The binder covered a mostly helical, largely hydrophobic surface of mitochondrial glutathione S-transferase 3 from Agaricomycetes. Small alanines lay there among leucines and aromatic rings, with a serine in their midst and positively charged side chains toward the edges.

Target sequence: MPTIVVPQGFSFVLVASASTVFLNMWQHIRVNNARQAAKIDYPQMYAEKNEAASSKEAYIFNCVQRAHQNTLESLPHYLLNLFVTGLKRPYLSASLGALWLAGRIFYTIGYSSGDPKKRLTRGGYLSSAALIGLILTSTYTVYEFVVEDL

Starting minibinder, 93 residues: MSEELLEELLELFEEEGLTDVEQAVGILFFLFLNSAYRMSDDDGDIGKFLIKLFLEFMDEMDDDDDDDEEFKKLIKVMKKYIKKYLKYIKENQ

Predicted starting complex, target first:
């Protein structure tokens, strides 16, 4: 019977990866609520420049939408590096993974405040640092796997 | 041991009347603390460093009085989790 061997603690990596579904669902709900408040109909993705300039609600909609889209842009990199690091270093991977997730939540709330600078100070730097850490450790993990094949 | 910490987290959810987002943040924070604690058994200094960095991040955010109510509540919830976690670890040593 074929089996897949994972290190002890890999379940925490799986929790981190599965948690991205709830993060994205939550961000989607926030976008829908902001769209209703701004009275912007589908299929418009962002309020137009004039709308955002004349309506606080339209501006906040753009901020919430950008926070959601920015998280989706990072998600493939996050998941790839989370799993690769997790194959040899599950606790390090899960720790950085949880920091990224918490940072994305703070980032989304900070961006939604109407002051875009708060996206960085309220989680953006934390989640970026966590992602960079995952990328670096994943790259080293790939190197280790290549050496093992030689 | 992880089961007891999870039960304490669930009890905190009930005590605070948390929304779905606050519960999700609490679960993510539990994941972080448990993973970093386990890492200190194998790579001790790195796990402690990550916990220290996160605590410093939380302290800097707690000092900003002009943040919105959702953000402030989230900060309070996460600080509460840290205190319960550290108390649990001390009492079970």
């Amino acid at each position: 019977m074929p089996t897949i061997v994972v290190p002890q603690g890999f379940s925490f990596v799986l929790v981190a990866s599965a948690s991205t579904v709830f993060l994205n669902m939550w961000q989607h709900i926030r976008v829908n609520n902001a769209r209703q408040a701004a009275k912007i109909d589908y299929p418009q993705m962002y309020a137009e420049k004039n709308e955002a300039a004349s309506s606080k609600e339209a501006y906040i909609f753009n901020c919430v939408q950008r926070a959601h889209q920015n998280t989706l842009e990072s998600l493939p990199h996050y998941l790839l590096n989370l799993f690769v690091t997790g194959l040899k270093r599950p606790y390090l991977s899960a720790s950085l993974g949880a920091l990224w997730l918490a940072g994305r939540i703070f980032y989304t709330i900070g961006y939604s405040s109407g002051d875009p600078k708060k996206r960085l100070t309220r989680g953006g730097y934390l989640s970026s640092a966590a992602l960079i850490g995952l990328i670096l450790t994943s790259t080293y993990t790939v190197y280790e796997f290549v050496v093992e094949d030689l | 041991m992880s089961e007891e910490l999870l039960e304490e987290l669930l009890e905190l959810f009930e005590e605070e009347g948390l929304t779905d987002v606050e519960q999700a943040v609490g679960i993510l924070f539990f994941l972080f603390l448990n993973s970093a604690y386990r890492m200190s058994d194998d790579d001790g200094d790195i796990g402690k460093f990550l916990i220290k960095l996160f605590l410093e991040f939380m302290d800097e955010m707690d000092d900003d009085d002009d943040d919105d109510e959702e953000f402030k509540k989230l900060i309070k919830v996460m600080k509460k989790y840290i205190k319960k976690y550290l108390k649990y670890i001390k009492e079970n040593q």

Every structure and outcome below reflects a computer model's view of the interface, and none was measured in a laboratory. All replacements were in the binder, and target residues are marked as such.

## Step 1: positions 31 and 61

The replacements were L to F at position 31 and M to D at position 61. L31, in helix 2, had touched target F12, A16 and A98, while the loop residue M61 had rested on target F106 and R122. The pair was a predicted gain for binding and was carried forward.

F31 gave up target A16 but added V15 and A94, and D61 only grazed target R122. The larger ring may have filled the space over the small alanines, though neither replacement was tested alone.

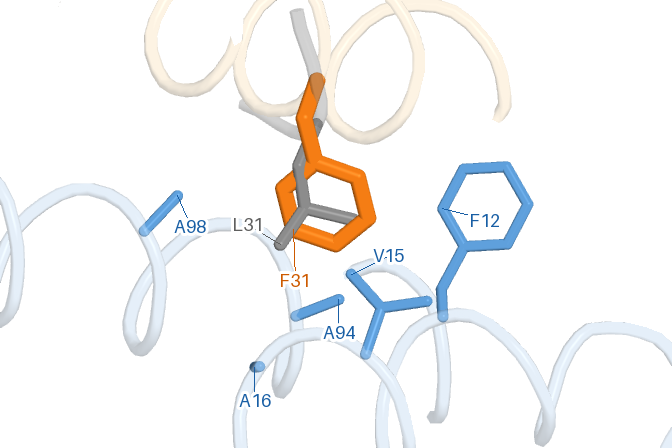
L to F at position 31, with the old side chain gray, the new one orange, and target F12, V15, A16, A94 and A98 blue. Here and below, any dashes link polar atoms that lie close in one sampled model; the text counts only contacts that most of the models share.

## Step 2: positions 28 and 49

Next came L to A at position 28 and F to A at position 49. L28, in helix 2, had lain against target A98, L101 and A102; F49, in helix 3, had no consistent partner. Judged against the best design so far, the variant's modelled hold was looser, and it was set aside.

The binder sat differently, with A28 against target L99. Shortening the leucine probably removed a support for the earlier arrangement.

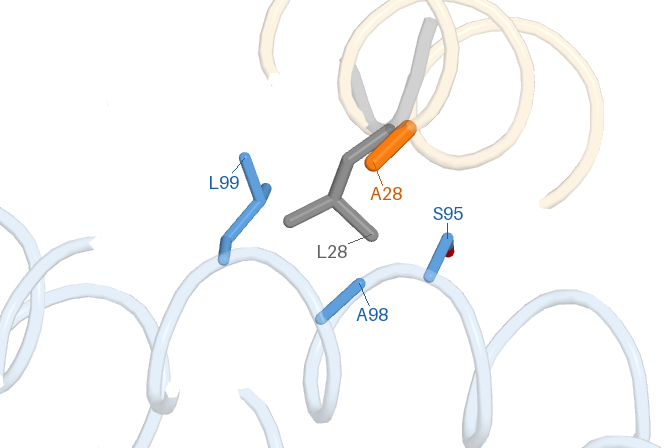
L to A at position 28 near target S95, A98 and L99, with the old binder laid onto the new pose.

## Step 3: positions 50 and 74

This step paired L to M at position 50 with L to F at position 74. L50, in helix 3, had touched target L96, while L74, in helix 4, had no lasting contact. The variant was predicted to be a far weaker binder and was dropped.

It could not be placed reliably on the target, so no contacts explained the loss.

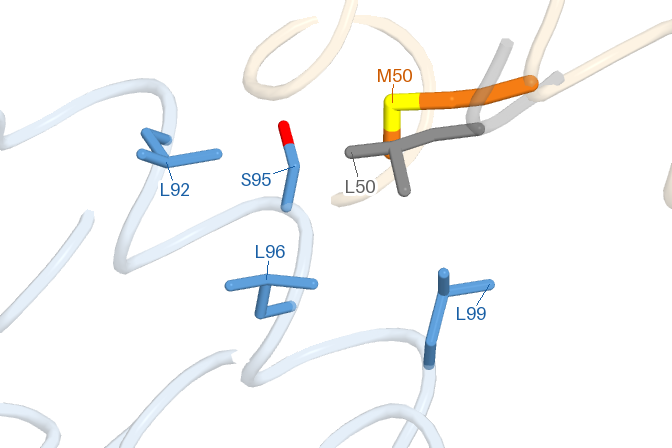
L to M at position 50 near target L92, S95, L96 and L99, with the variant laid onto the earlier design's pose.

## Step 4: positions 21 and 54

V to H at position 21 came with F to D at position 54. V21, in helix 2, had met target W26, and F54, in helix 3, target L99. The prediction was a large loss for binding, and neither was kept.

The binder's placement became uncertain. Burying a charged aspartate against leucine is costly, a plausible cause, although the polar histidine may also have contributed.

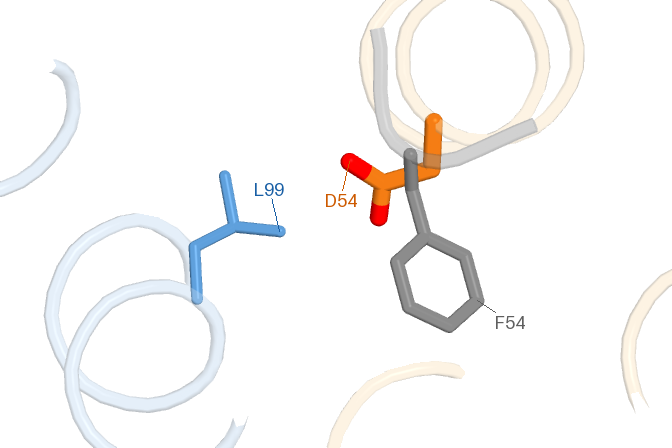
F to D at position 54, beside target L99.

## Step 5: positions 28, 32 and 71

The replacements were L to P at position 28 and F to L at positions 32 and 71. L28 had touched target A98, L101 and A102; F32, target S95, A98 and L99; and F71, in helix 4, target F106. The computed hold was far looser, so the best design so far stood.

No dependable binding arrangement emerged. Proline lacks the backbone hydrogen that a helix needs and may have distorted helix 2, but two aromatic rings were lost as well.

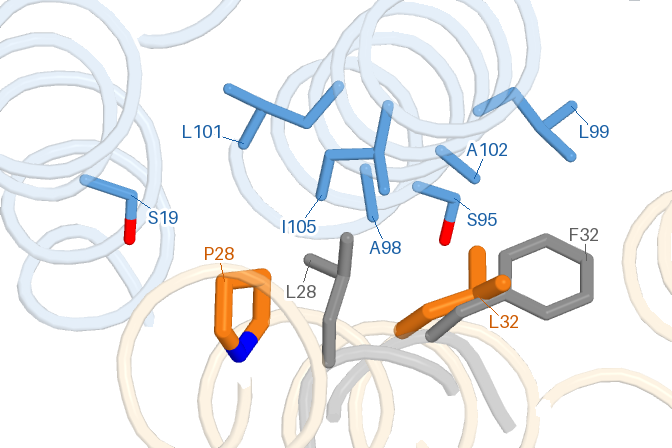
L to P at position 28 and F to L at position 32, near target S95, A98, L99, L101 and A102.

## Step 6: positions 38 and 71

R to L at position 38 accompanied F to V at position 71. R38, at the end of helix 2, had leaned on target F12 and Y91, and F71 on target F106. This variant was expected to bind far more weakly and was discarded.

Where it would sit was unclear. The shorter side chains may have failed to reach their aromatic partners.

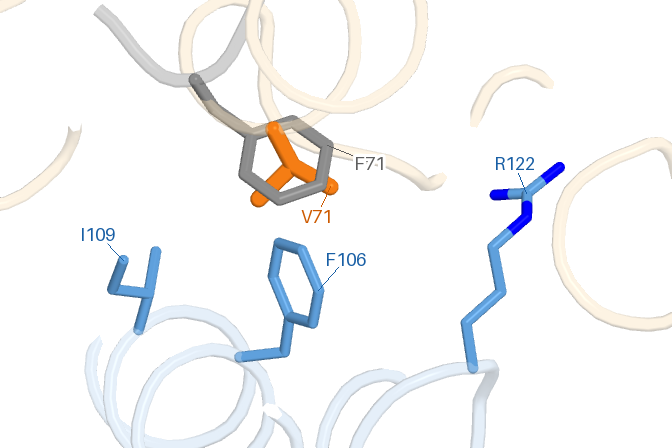
F to V at position 71, near target F106, I109 and R122.

## Step 7: positions 39 and 54

This step combined M to K at position 39 with F to A at position 54. The loop residue M39 had covered target Y91 and L92, and F54 had touched target L99. Together they were a large predicted loss for binding and were left behind.

K39 merely brushed target Y91, and A54 had no steady partner. Both positions gave up hydrophobic contact, which likely outweighed a new salt bridge from binder D67 to target K118.

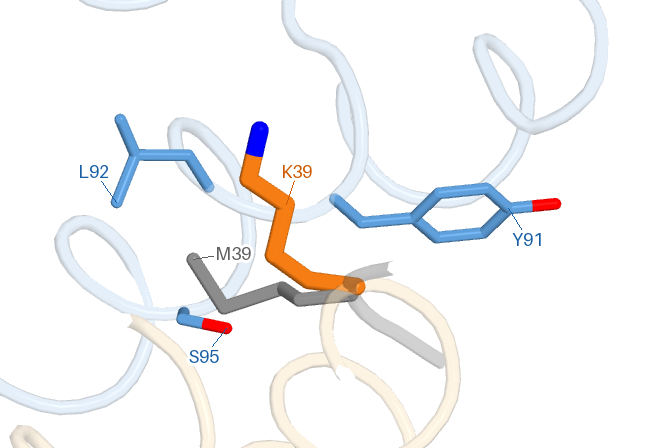
M to K at position 39, near target Y91, L92 and S95.

## Step 8: positions 22, 36 and 57

The replacements were E to Q at position 22, A to N at position 36 and F to M at position 57. In helix 2, E22 had no regular partner and A36 had a backbone hydrogen bond to target S95; in helix 3, F57 had touched target F106, R122, G123 and L126. The modelled hold was firmer, and this became the best design so far.

Q22 stayed free, N36 kept the backbone bond, and M57 retained only target L126. Elsewhere, binder V25 reached target F106 and binder S35 settled against target A94 and S95, while other contacts lapsed. These mixed changes did not clearly explain the gain.

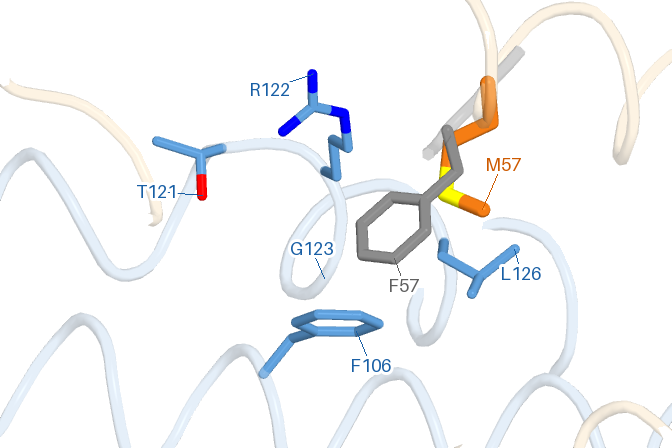
F to M at position 57, near target F106, R122, G123 and L126.

## Step 9: positions 35 and 68

S to Y at position 35 came with D to K at position 68. S35, in helix 2, had sat against target F12, A94 and S95, whereas the loop residue D68 had no stable contact. The variant was a far weaker binder in the prediction and was not kept.

Y35 added target Y91 and K68 found no partner, but binder F31 lost target F12, A94 and A98. The bulky tyrosine apparently crowded its neighbour one helical turn away.

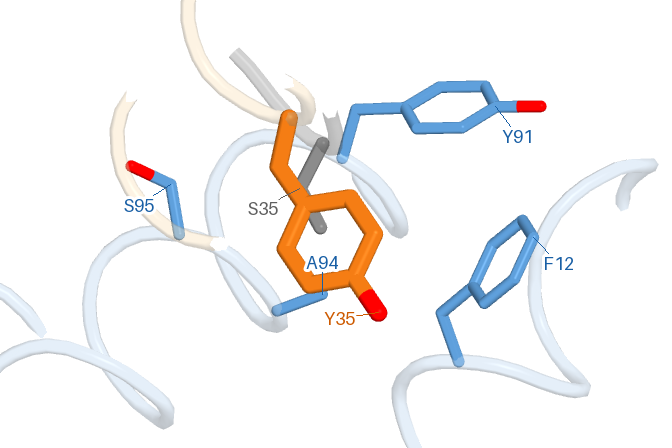
S to Y at position 35, near target F12, Y91, A94 and S95.

## Step 10: positions 60, 67 and 70

Three acidic residues changed: E to L at position 60, D to S at position 67 and E to T at position 70. In the loop, E60 had a backbone hydrogen bond to target R122, and D67 had skimmed target T121 and R122; E70, in helix 4, had no fixed partner. The computed result was a large loss for binding, and all three were dropped.

L60 kept the bond and lay against target R122, while S67 and T70 made no lasting contact. Binder D43 lost its salt bridge to target R89. Removing negative charge may have weakened attraction to the target's basic edges.

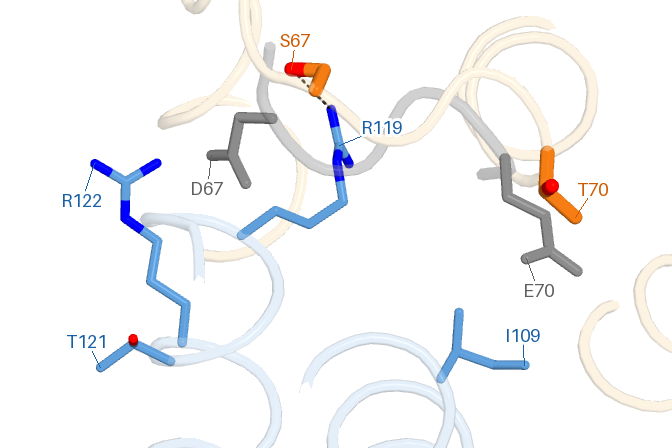
D to S at position 67 and E to T at position 70, near target I109, R119, T121 and R122.

## Step 11: positions 50 and 56

Helix 3 received L to F at position 50 and E to D at position 56. L50 had touched target L96, and E56 nothing consistently. Against the best design so far, the predicted hold was firmer, and both were carried forward.

F50 spanned target L96, L99, A129 and A130, while D56 just grazed target Y125. The ring probably helped by bridging two hydrophobic stretches of helix, though this step did not isolate it.

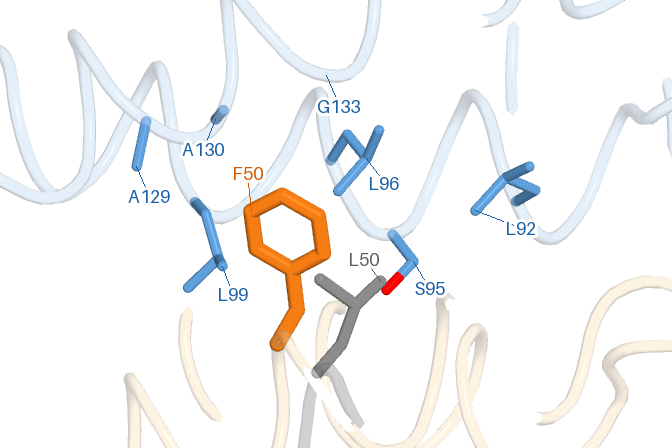
L to F at position 50, near target L96, L99, A129 and A130.

## Step 12: positions 25 and 43

V to A at position 25 was paired with D to L at position 43. V25, in helix 2, had touched target I105 and F106; D43, in helix 3, had lain against target R89 and L92, forming a salt bridge with the arginine. The variant was modelled as a far weaker binder and was set aside.

It had no trustworthy placement. Leucine cannot pair with arginine's charge and alanine offers less surface than valine, so either could have mattered.

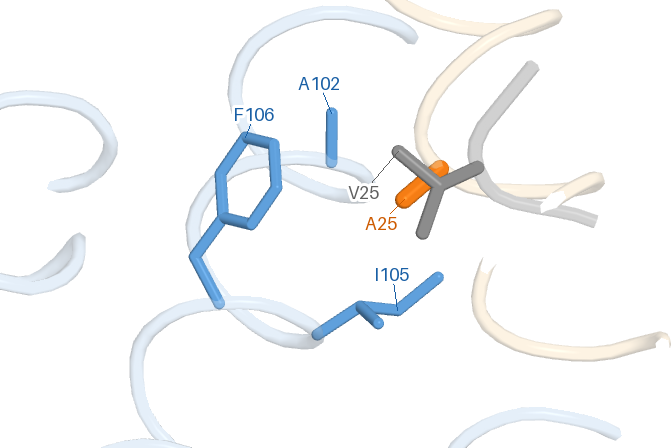
V to A at position 25, near target A102, I105 and F106.

## Step 13: positions 24 and 25

Here A to F at position 24 joined V to A at position 25. A24 had no steady contact, while V25 had met target I105 and F106. The pair was a predicted loss for binding and was not retained.

F24 reached target S19, F22 and I105. A25 kept only target I105, while binder M57, L74 and I75 picked up target F106. The contacts left the loss unexplained, a reminder that touching more of a target need not improve a design.

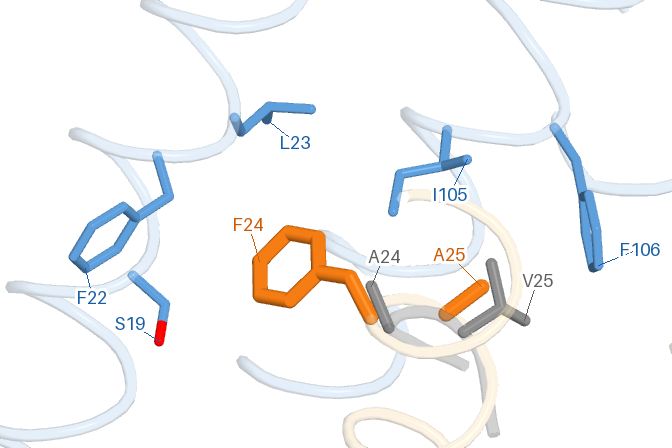
A to F at position 24 and V to A at position 25, near target S19, F22, I105 and F106.

## Step 14: positions 28 and 43

L to A at position 28 was combined with D to L at position 43. L28 had rested on target L101 and A102, and D43 on target L92 and its salt bridge partner R89. The expected hold was far looser, and the variant was discarded.

The binder found no convincing position. Each replacement had already appeared in a losing variant, which cast suspicion on both without separating their effects.

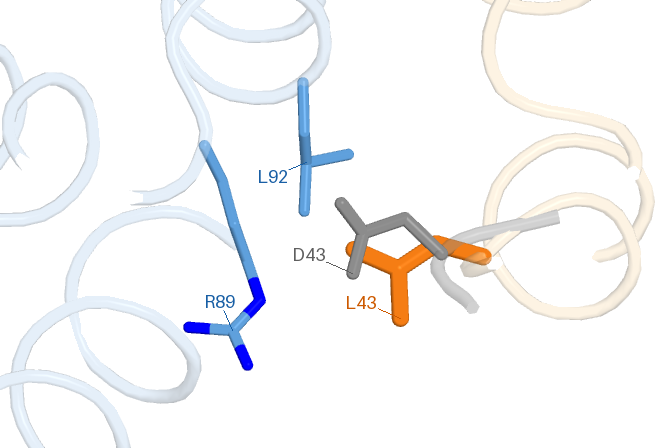
D to L at position 43, beside target R89 and L92.

## Step 15: positions 43 and 50

The replacements were D to A at position 43 and F to M at position 50. D43 had engaged target R89 and L92, and F50 target L96, L99, A129 and A130. The variant was predicted to bind far more weakly, and neither was kept.

A43 had no stable contact, and M50 reached only the two target leucines. The missing salt bridge and the uncovered alanines were both plausible causes.

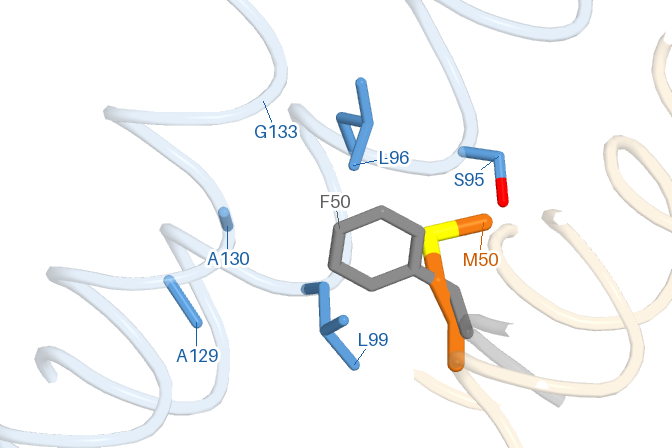
F to M at position 50, near target L96, L99, A129 and A130.

## What the predictions favored

The best design overall carried the replacements from steps 1, 8 and 11. It was predicted to bind far better than the start, with a confidently modelled interface.

Final sequence: MSEELLEELLELFEEEGLTDVQQAVGILFFFFLNSNYRMSDDDGDIGKFFIKLFLDMMDEDDDDDDDDEEFKKLIKVMKKYIKKYLKYIKENQ

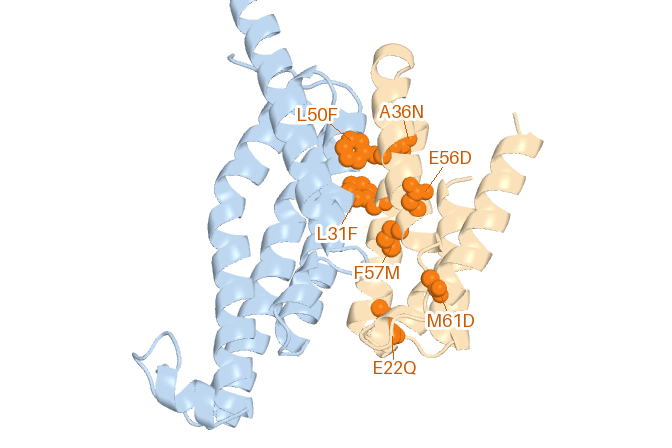
The whole final complex, with the target pale blue, the binder pale orange, and side chains that differ from the start as orange spheres.

The predictions favored a broad hydrophobic face. Binder helix 2 supplied most of it through V21, V25, L28, F29, F31 and F32, supported by M39, I46, F50, M57 and F71. Phenylalanine at positions 31 and 50 appeared to suit patches where target alanines left room for a ring. Beside target S95, the favored design had a small serine at position 35 and a hydrogen-bonding asparagine at 36, with the long R38 lying against target F12 and Y91. At the edges, acidic binder residues D43, D62 and D66 paired with target R89, R122 and K118, respectively.

Because replacements always came in groups, the cautions remained inferences. The predictions disfavored variants that shrank positions 25, 28, 50 or 71, put proline in helix 2, crowded position 35, placed charge at 39 or 54, or stripped the acids from position 43 or from the stretch between 60 and 70.